# Side-chain variants of a minibinder against ThiS

The binder covered a surface of the bacterial thiamine biosynthesis protein ThiS formed by two strands, the turn joining them, and a neighboring helix with its following loop. This patch combined exposed backbone, nonpolar side chains and several charged residues.

Target sequence: MKEHISVMVNGVTEKVPRGKSLLWLKDILGEKDANMIVERNGVFVYPQQYDSVFVEDGDTIEFINPDFGG

Starting minibinder, 85 residues: SKLIEAQRGELRRLAAPQLHALALKKGLSEKDTDEFIDEFFENLSGEAIAEIFREGKTDAERAKMVMNLGSMSLNLFIRKLKEAQ

Predicted complex (target, then binder):
């Protein structure tokens, strides 16, 4: 039915096309500057998995800059 | 809450002009830019707003944090416009 799904990205609700990977999302959002850490629904995602983990409706995705980490 | 909504308005005041200029620079029409700005601030969560006020100590820092989020959302907005064609 829906061609787009709702995901929350760093606190902003985004409508994204169905069937897209975390790698697609990272690239389209312009997250290229740092060794960003990605968490999906509070769970760390290894960089090797970005192209095989797909976002789903209701997901919470966090792009975290480790240089800000305490 | 009334605090979060007041804070949303303040973040819009601080960052919308710069985000508006960025959207126009990236080639959006005035109409699409206005739509993007309205949607972005409406979709900014209360948790994100609270974090920006907690972590950002000055208006400039808060505006920068909003611009970082807004530039990401703008890239996605532009992609969706292109794919709708």
């Amino acid at each position: 039915m829906k061609e787009h799904i709702s995901v929350m990205v760093n606190g902003v609700t985004e409508k994204v096309p169905r069937g897209k990977s975390l790698l697609w999302l990272k690239d389209i959002l312009g997250e290229k500057d740092a060794n960003m850490i990605v968490e999906r629904n509070g769970v760390f995602v290894y960089p090797q998995q970005y192209d095989s983990v797909f976002v789903e409706d209701g997901d919470t995705i966090e792009f975290i800059n480790p240089d800000f980490g305490g | 809450s009334k605090l979060i909504e007041a804070q949303r308005g303040e973040l819009r005041r601080l960052a919308a002009p710069q985000l508006h200029a960025l959207a126009l620079k990236k080639g959006l029409s005035e109409k699409d830019t206005d739509e993007f700005i309205d949607e972005f601030f409406e979709n900014l969560s209360g948790e994100a707003i609270a974090e920006i006020f907690r972590e950002g100590k000055t208006d400039a820092e808060r505006a920068k944090m909003v611009m970082n989020l807004g530039s990401m959302s703008l890239n996605l907005f532009i992609r969706k416009l292109k794919e709708a064609q």

All structures, and all gains, losses or ties in binding, were computed rather than measured. Each step was compared with the parent, the best design up to that point. Mutations always refer to the binder.

## 1. N43I

N43I, in helix 2, was strongly disfavored by the calculation. Asn43 had rested against target Thr13 and shared a backbone hydrogen bond with it. Isoleucine kept the bond but leaned on target Val12 instead, and binder Leu76 lost contact with target Trp24. A polar side chain may suit this strand edge better.

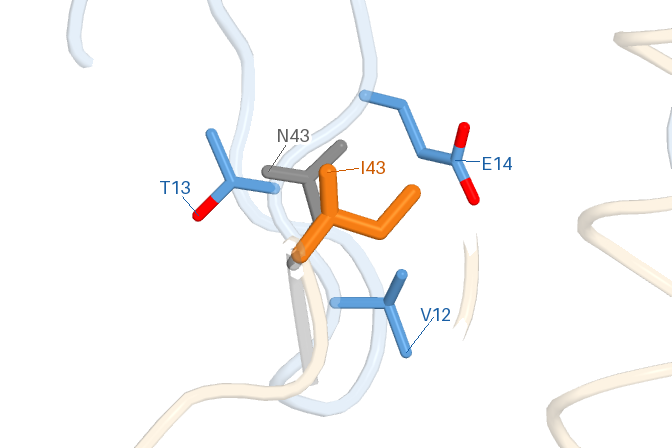
N43I beside target Val12, Thr13 and Glu14, with the old side chain gray, the new one orange and target residues blue. In every panel, a dashed line is a polar contact in that particular model; only those that persist from model to model count as bonds in the text.

## 2. L69T

L69T, in helix 4, left predicted binding about the same, and the parent was retained. Leucine had packed against target Val12, whereas the shorter threonine only grazed Val12 and Asn10. That packing apparently contributed little.

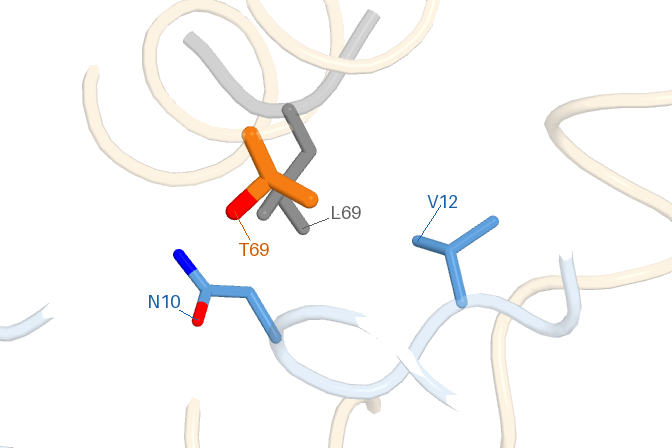
L69T near target Asn10 and Val12.

## 3. L69Q

With L69Q, predicted binding was weaker. Glutamine gave up the packing on target Val12 and merely brushed Val9, Asn10 and Val12. Threonine had lost the same packing without penalty, so the contacts did not explain the difference.

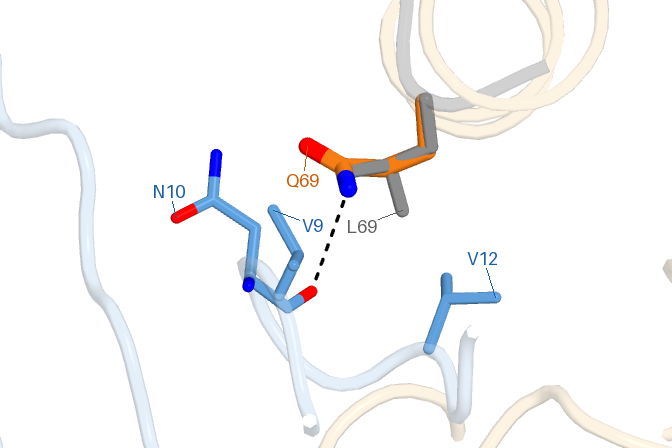
L69Q with target Val9, Asn10 and Val12.

## 4. N43L

N43L ranked far worse than the parent. Leucine preserved both the backbone hydrogen bond and the packing with target Thr13, although binder Lys80 lost its hydrogen bond to the backbone of target Lys15. Both nonpolar replacements had fared poorly despite intact backbone pairing, suggesting that the asparagine amide itself mattered.

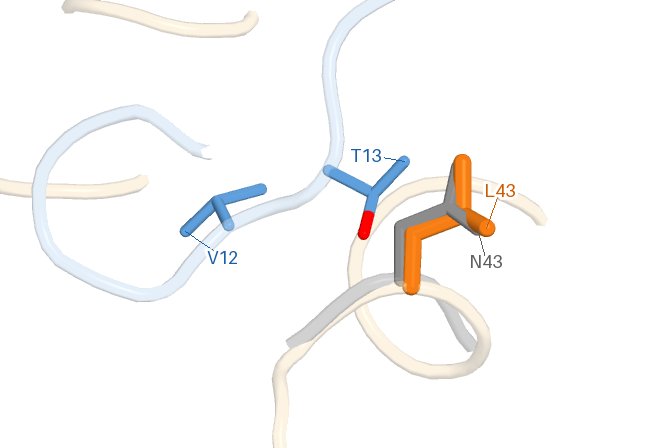
N43L alongside target Val12 and Thr13.

## 5. L76K

L76K, in helix 4, was predicted to destabilize the complex severely. Leu76 had nestled among target Glu14, Val16, Trp24, Ile28 and Leu29, between strand and helix. The variant could not be placed reliably, plausibly because burying a charge in this mostly nonpolar groove is costly.

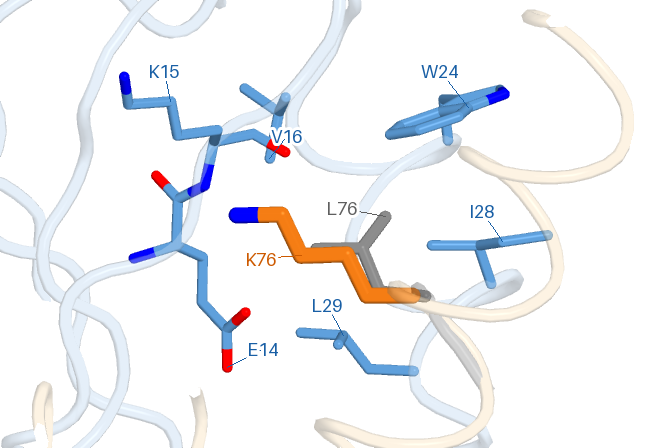
L76K laid onto the parent's pose, among target Glu14, Val16, Trp24, Ile28 and Leu29.

## 6. L76W

L76W was predicted to weaken binding greatly. No dependable bound arrangement emerged. Tryptophan is hydrophobic but much bulkier than leucine, so the groove probably restricted size as well as charge.

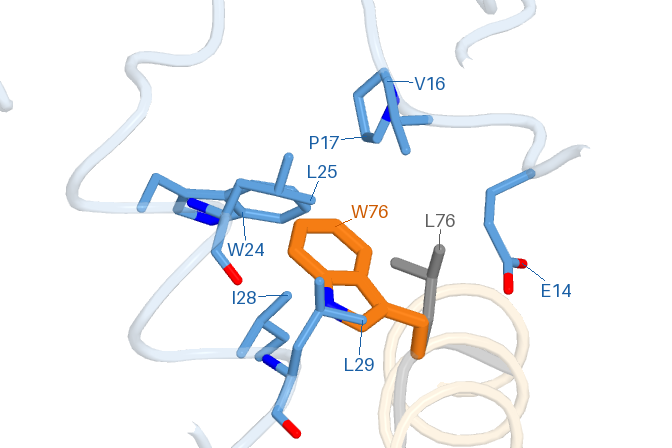
L76W overlaid on the parent's pose, with target Val16, Trp24, Ile28 and Leu29.

## 7. S45W/L76Y

The calculation heavily disfavored S45W/L76Y. Ser45, in the loop between helices 2 and 3, had touched target Met8 and bonded to the backbone of target Gly11 through both its own backbone and its hydroxyl. With large aromatics there and in place of Leu76, the binder's position became uncertain. Neither mutation could be blamed individually from this step.

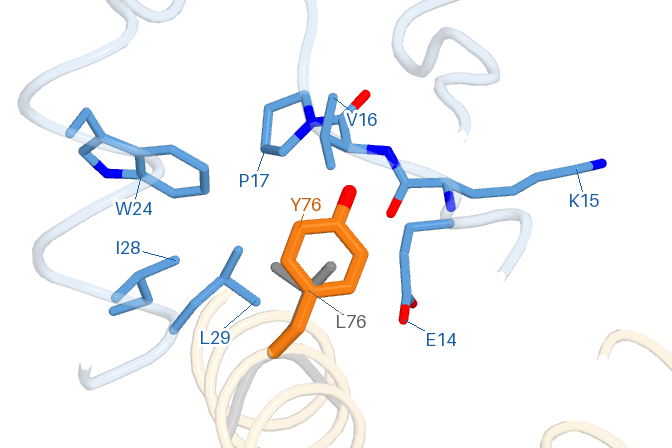
L76Y placed on the parent's pose, near target Glu14, Val16, Trp24, Ile28 and Leu29.

## 8. A48E

Predicted binding was much weaker with A48E, in helix 3. Ala48 had lain against Gly11 in the target's turn, and the variant gave no trustworthy model of the complex. A negative charge may be unwelcome beside the turn's backbone carbonyls.

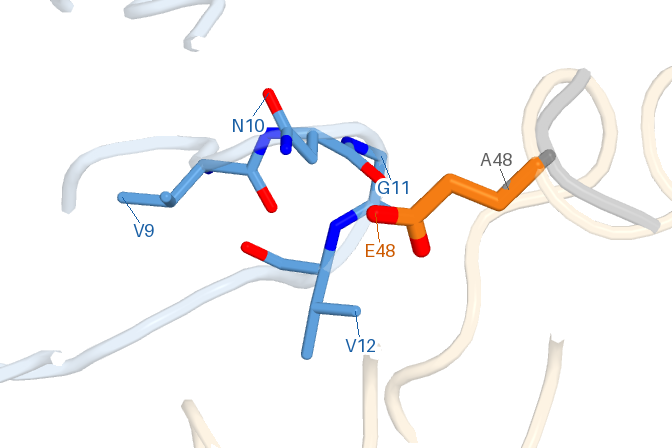
A48E superimposed on the parent's pose, beside target Val9, Asn10, Gly11 and Val12.

## 9. E83R

E83R, near the end of helix 4, ranked far worse. Glu83 had made only glancing contact with target Pro17, yet reversing its charge left the binder without a well-defined placement. So slight a contact did not account for the loss.

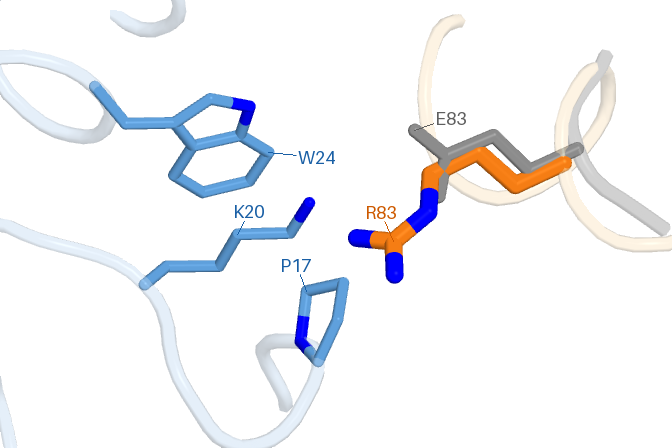
E83R laid onto the parent's pose, near target Pro17, Lys20 and Trp24.

## 10. S73R

S73R, in helix 4, was predicted to weaken binding sharply. Ser73 had formed a hydrogen bond with target Glu14. Arginine could in principle pair with that carboxylate, but no reliable complex was obtained, perhaps because the site suited only a short side chain.

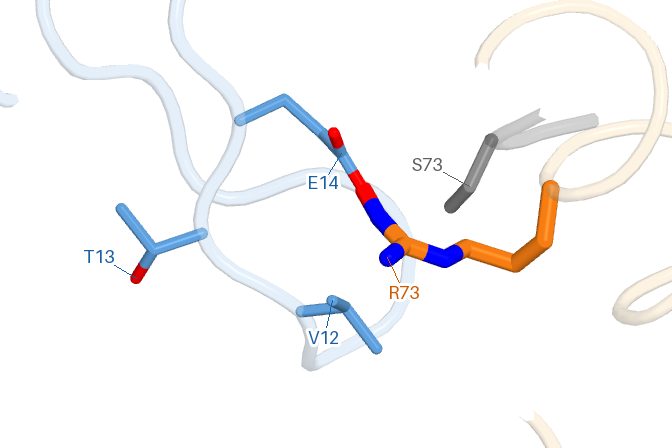
S73R with target Val12, Thr13 and Glu14.

## 11. S45W

S45W alone was strongly disfavored by the calculation. The binding geometry was again unresolved. Tryptophan removed the hydroxyl that had bonded to target Gly11 and probably crowded the turn. This mutation was enough to produce a loss like that of step 7, leaving the effect of L76Y unknown.

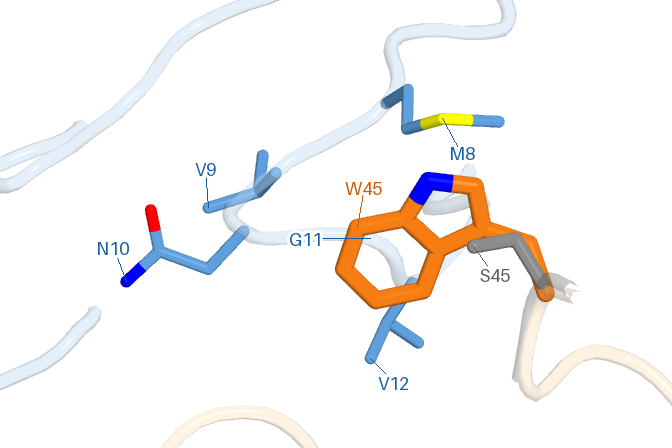
S45W overlaid on the parent's pose, by target Met8, Asn10 and Gly11.

## 12. A48R/F77R

A48R/F77R was predicted to stabilize the complex and became the parent. Where alanine had touched only target Gly11, Arg48 also lay against target Asn10, donated a hydrogen bond to its backbone and formed a salt bridge with target Glu62. Position 77, in helix 4, made no persistent target contact before or after, and binder Leu69 lost its packing on target Val12.

The new contacts, and the opposite outcome with glutamate, suggested that positive charge suited position 48. Neither arginine was tested alone, however, so the gain belonged to the pair.

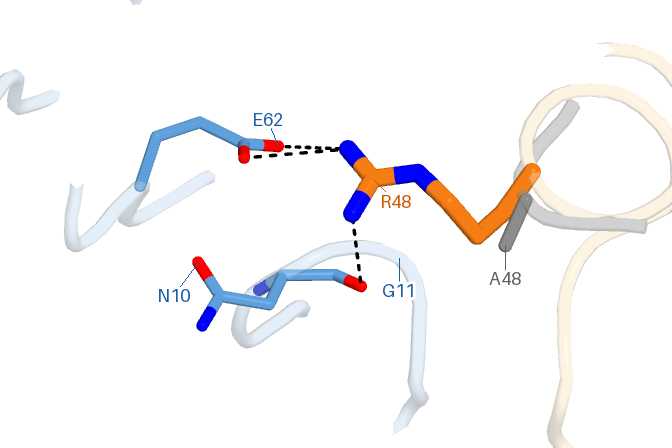
A48R with target Asn10, Gly11 and Glu62.

## 13. K80L

K80L, in helix 4, ranked better and was carried forward. The lysine's hydrogen bond to the backbone of target Lys15 gave way to leucine packing against target Pro17. An exposed hydrogen bond competes with water, so covering the nonpolar proline ring may have been worth more.

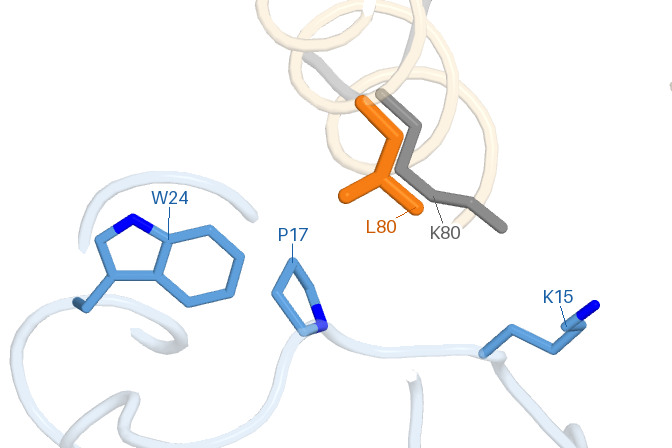
K80L beside target Lys15, Pro17 and Trp24.

## 14. S73Y/R79V

With S73Y/R79V, both in helix 4, predicted binding was far weaker. Tyr73 exchanged the serine's hydrogen bond to target Glu14 for bonds to the backbone of target Val9 and Val12, and packed against all three. Val79 touched target Ile28, as arginine had. Binder Arg77 gained a salt bridge to target Glu14, which binder Leu80 now also touched, while binder Met72 parted from target Glu31.

Added contacts thus did not ensure a better rank. The result fitted a preference for a small residue at position 73, although R79V could also have been responsible.

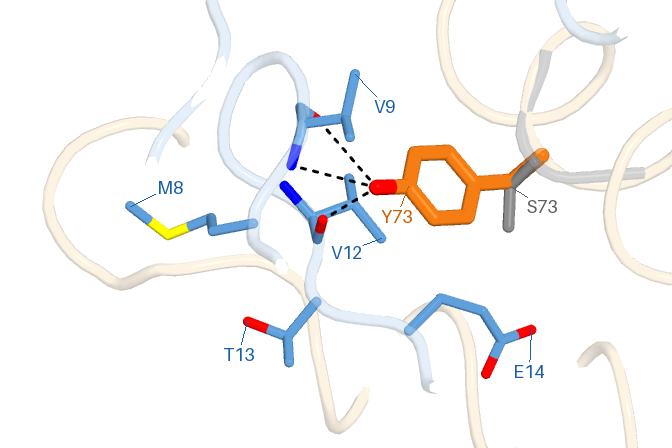
S73Y among target Val9, Val12 and Glu14.

## 15. R79Y

The calculation favored R79Y, which was incorporated into the parent. Arg79 had rested only on target Ile28, whereas tyrosine spanned Pro17, Trp24 and Ile28. Its broad ring probably covered this nonpolar patch more effectively. Elsewhere, binder Asn75 and Leu80 gained packing on target Leu29 and Lys15, respectively, and binder Glu83 formed a hydrogen bond with target His4. Binder Leu76 lost contact with target Trp24.

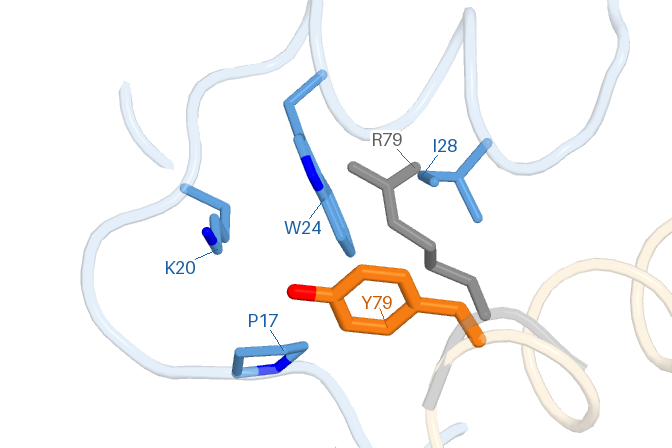
R79Y with target Pro17, Lys20, Trp24 and Ile28.

## 16. S45T

S45T ranked about level with the parent and was not adopted. Threonine kept the contact with target Met8 and the hydrogen bonds to target Gly11, and added packing on that glycine. Unlike tryptophan, it is small and carries a hydroxyl, which likely explained the tolerance.

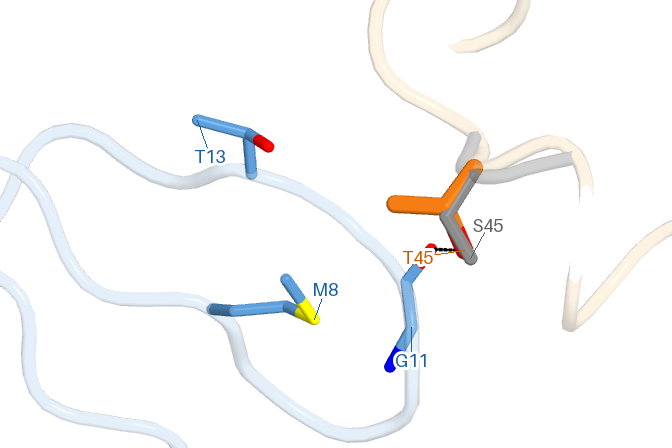
S45T near target Met8, Gly11 and Thr13.

## Final design and target preferences

The best design was that of step 15, A48R/F77R/R79Y/K80L. It ranked far better than the start, and its interface was predicted with confidence.

Final sequence: SKLIEAQRGELRRLAAPQLHALALKKGLSEKDTDEFIDEFFENLSGERIAEIFREGKTDAERAKMVMNLGSMSLNLRIYLLKEAQ

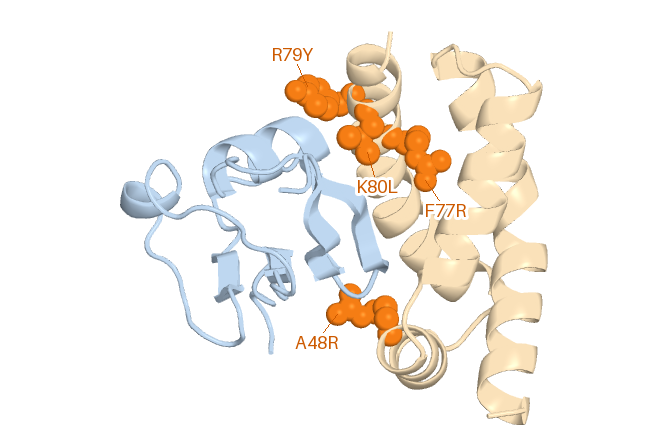
The final complex, with the target pale blue, the binder pale orange and side chains that differ from the start as orange spheres.

Along the target's strands and turn, the predictions favored compact polar binder residues: Asn43 against target Thr13, serine or threonine at 45 against target Gly11, and Ser73 against target Glu14. They also favored Arg48 reaching target Glu62, though it was assessed only together with Arg77. Toward the target's helix, they favored nonpolar coverage of Pro17, Trp24 and Ile28, supplied by leucines at binder positions 76 and 80 and an aromatic ring at 79. Binder Met72 and Asn75 contacted target Leu29 but were never varied.

The predictions argued against aliphatic residues at 43, bulk at 45 and probably 73, lysine or tryptophan at 76, glutamate at 48 and arginine at 83. Position 69 tolerated threonine, but glutamine there was disfavored.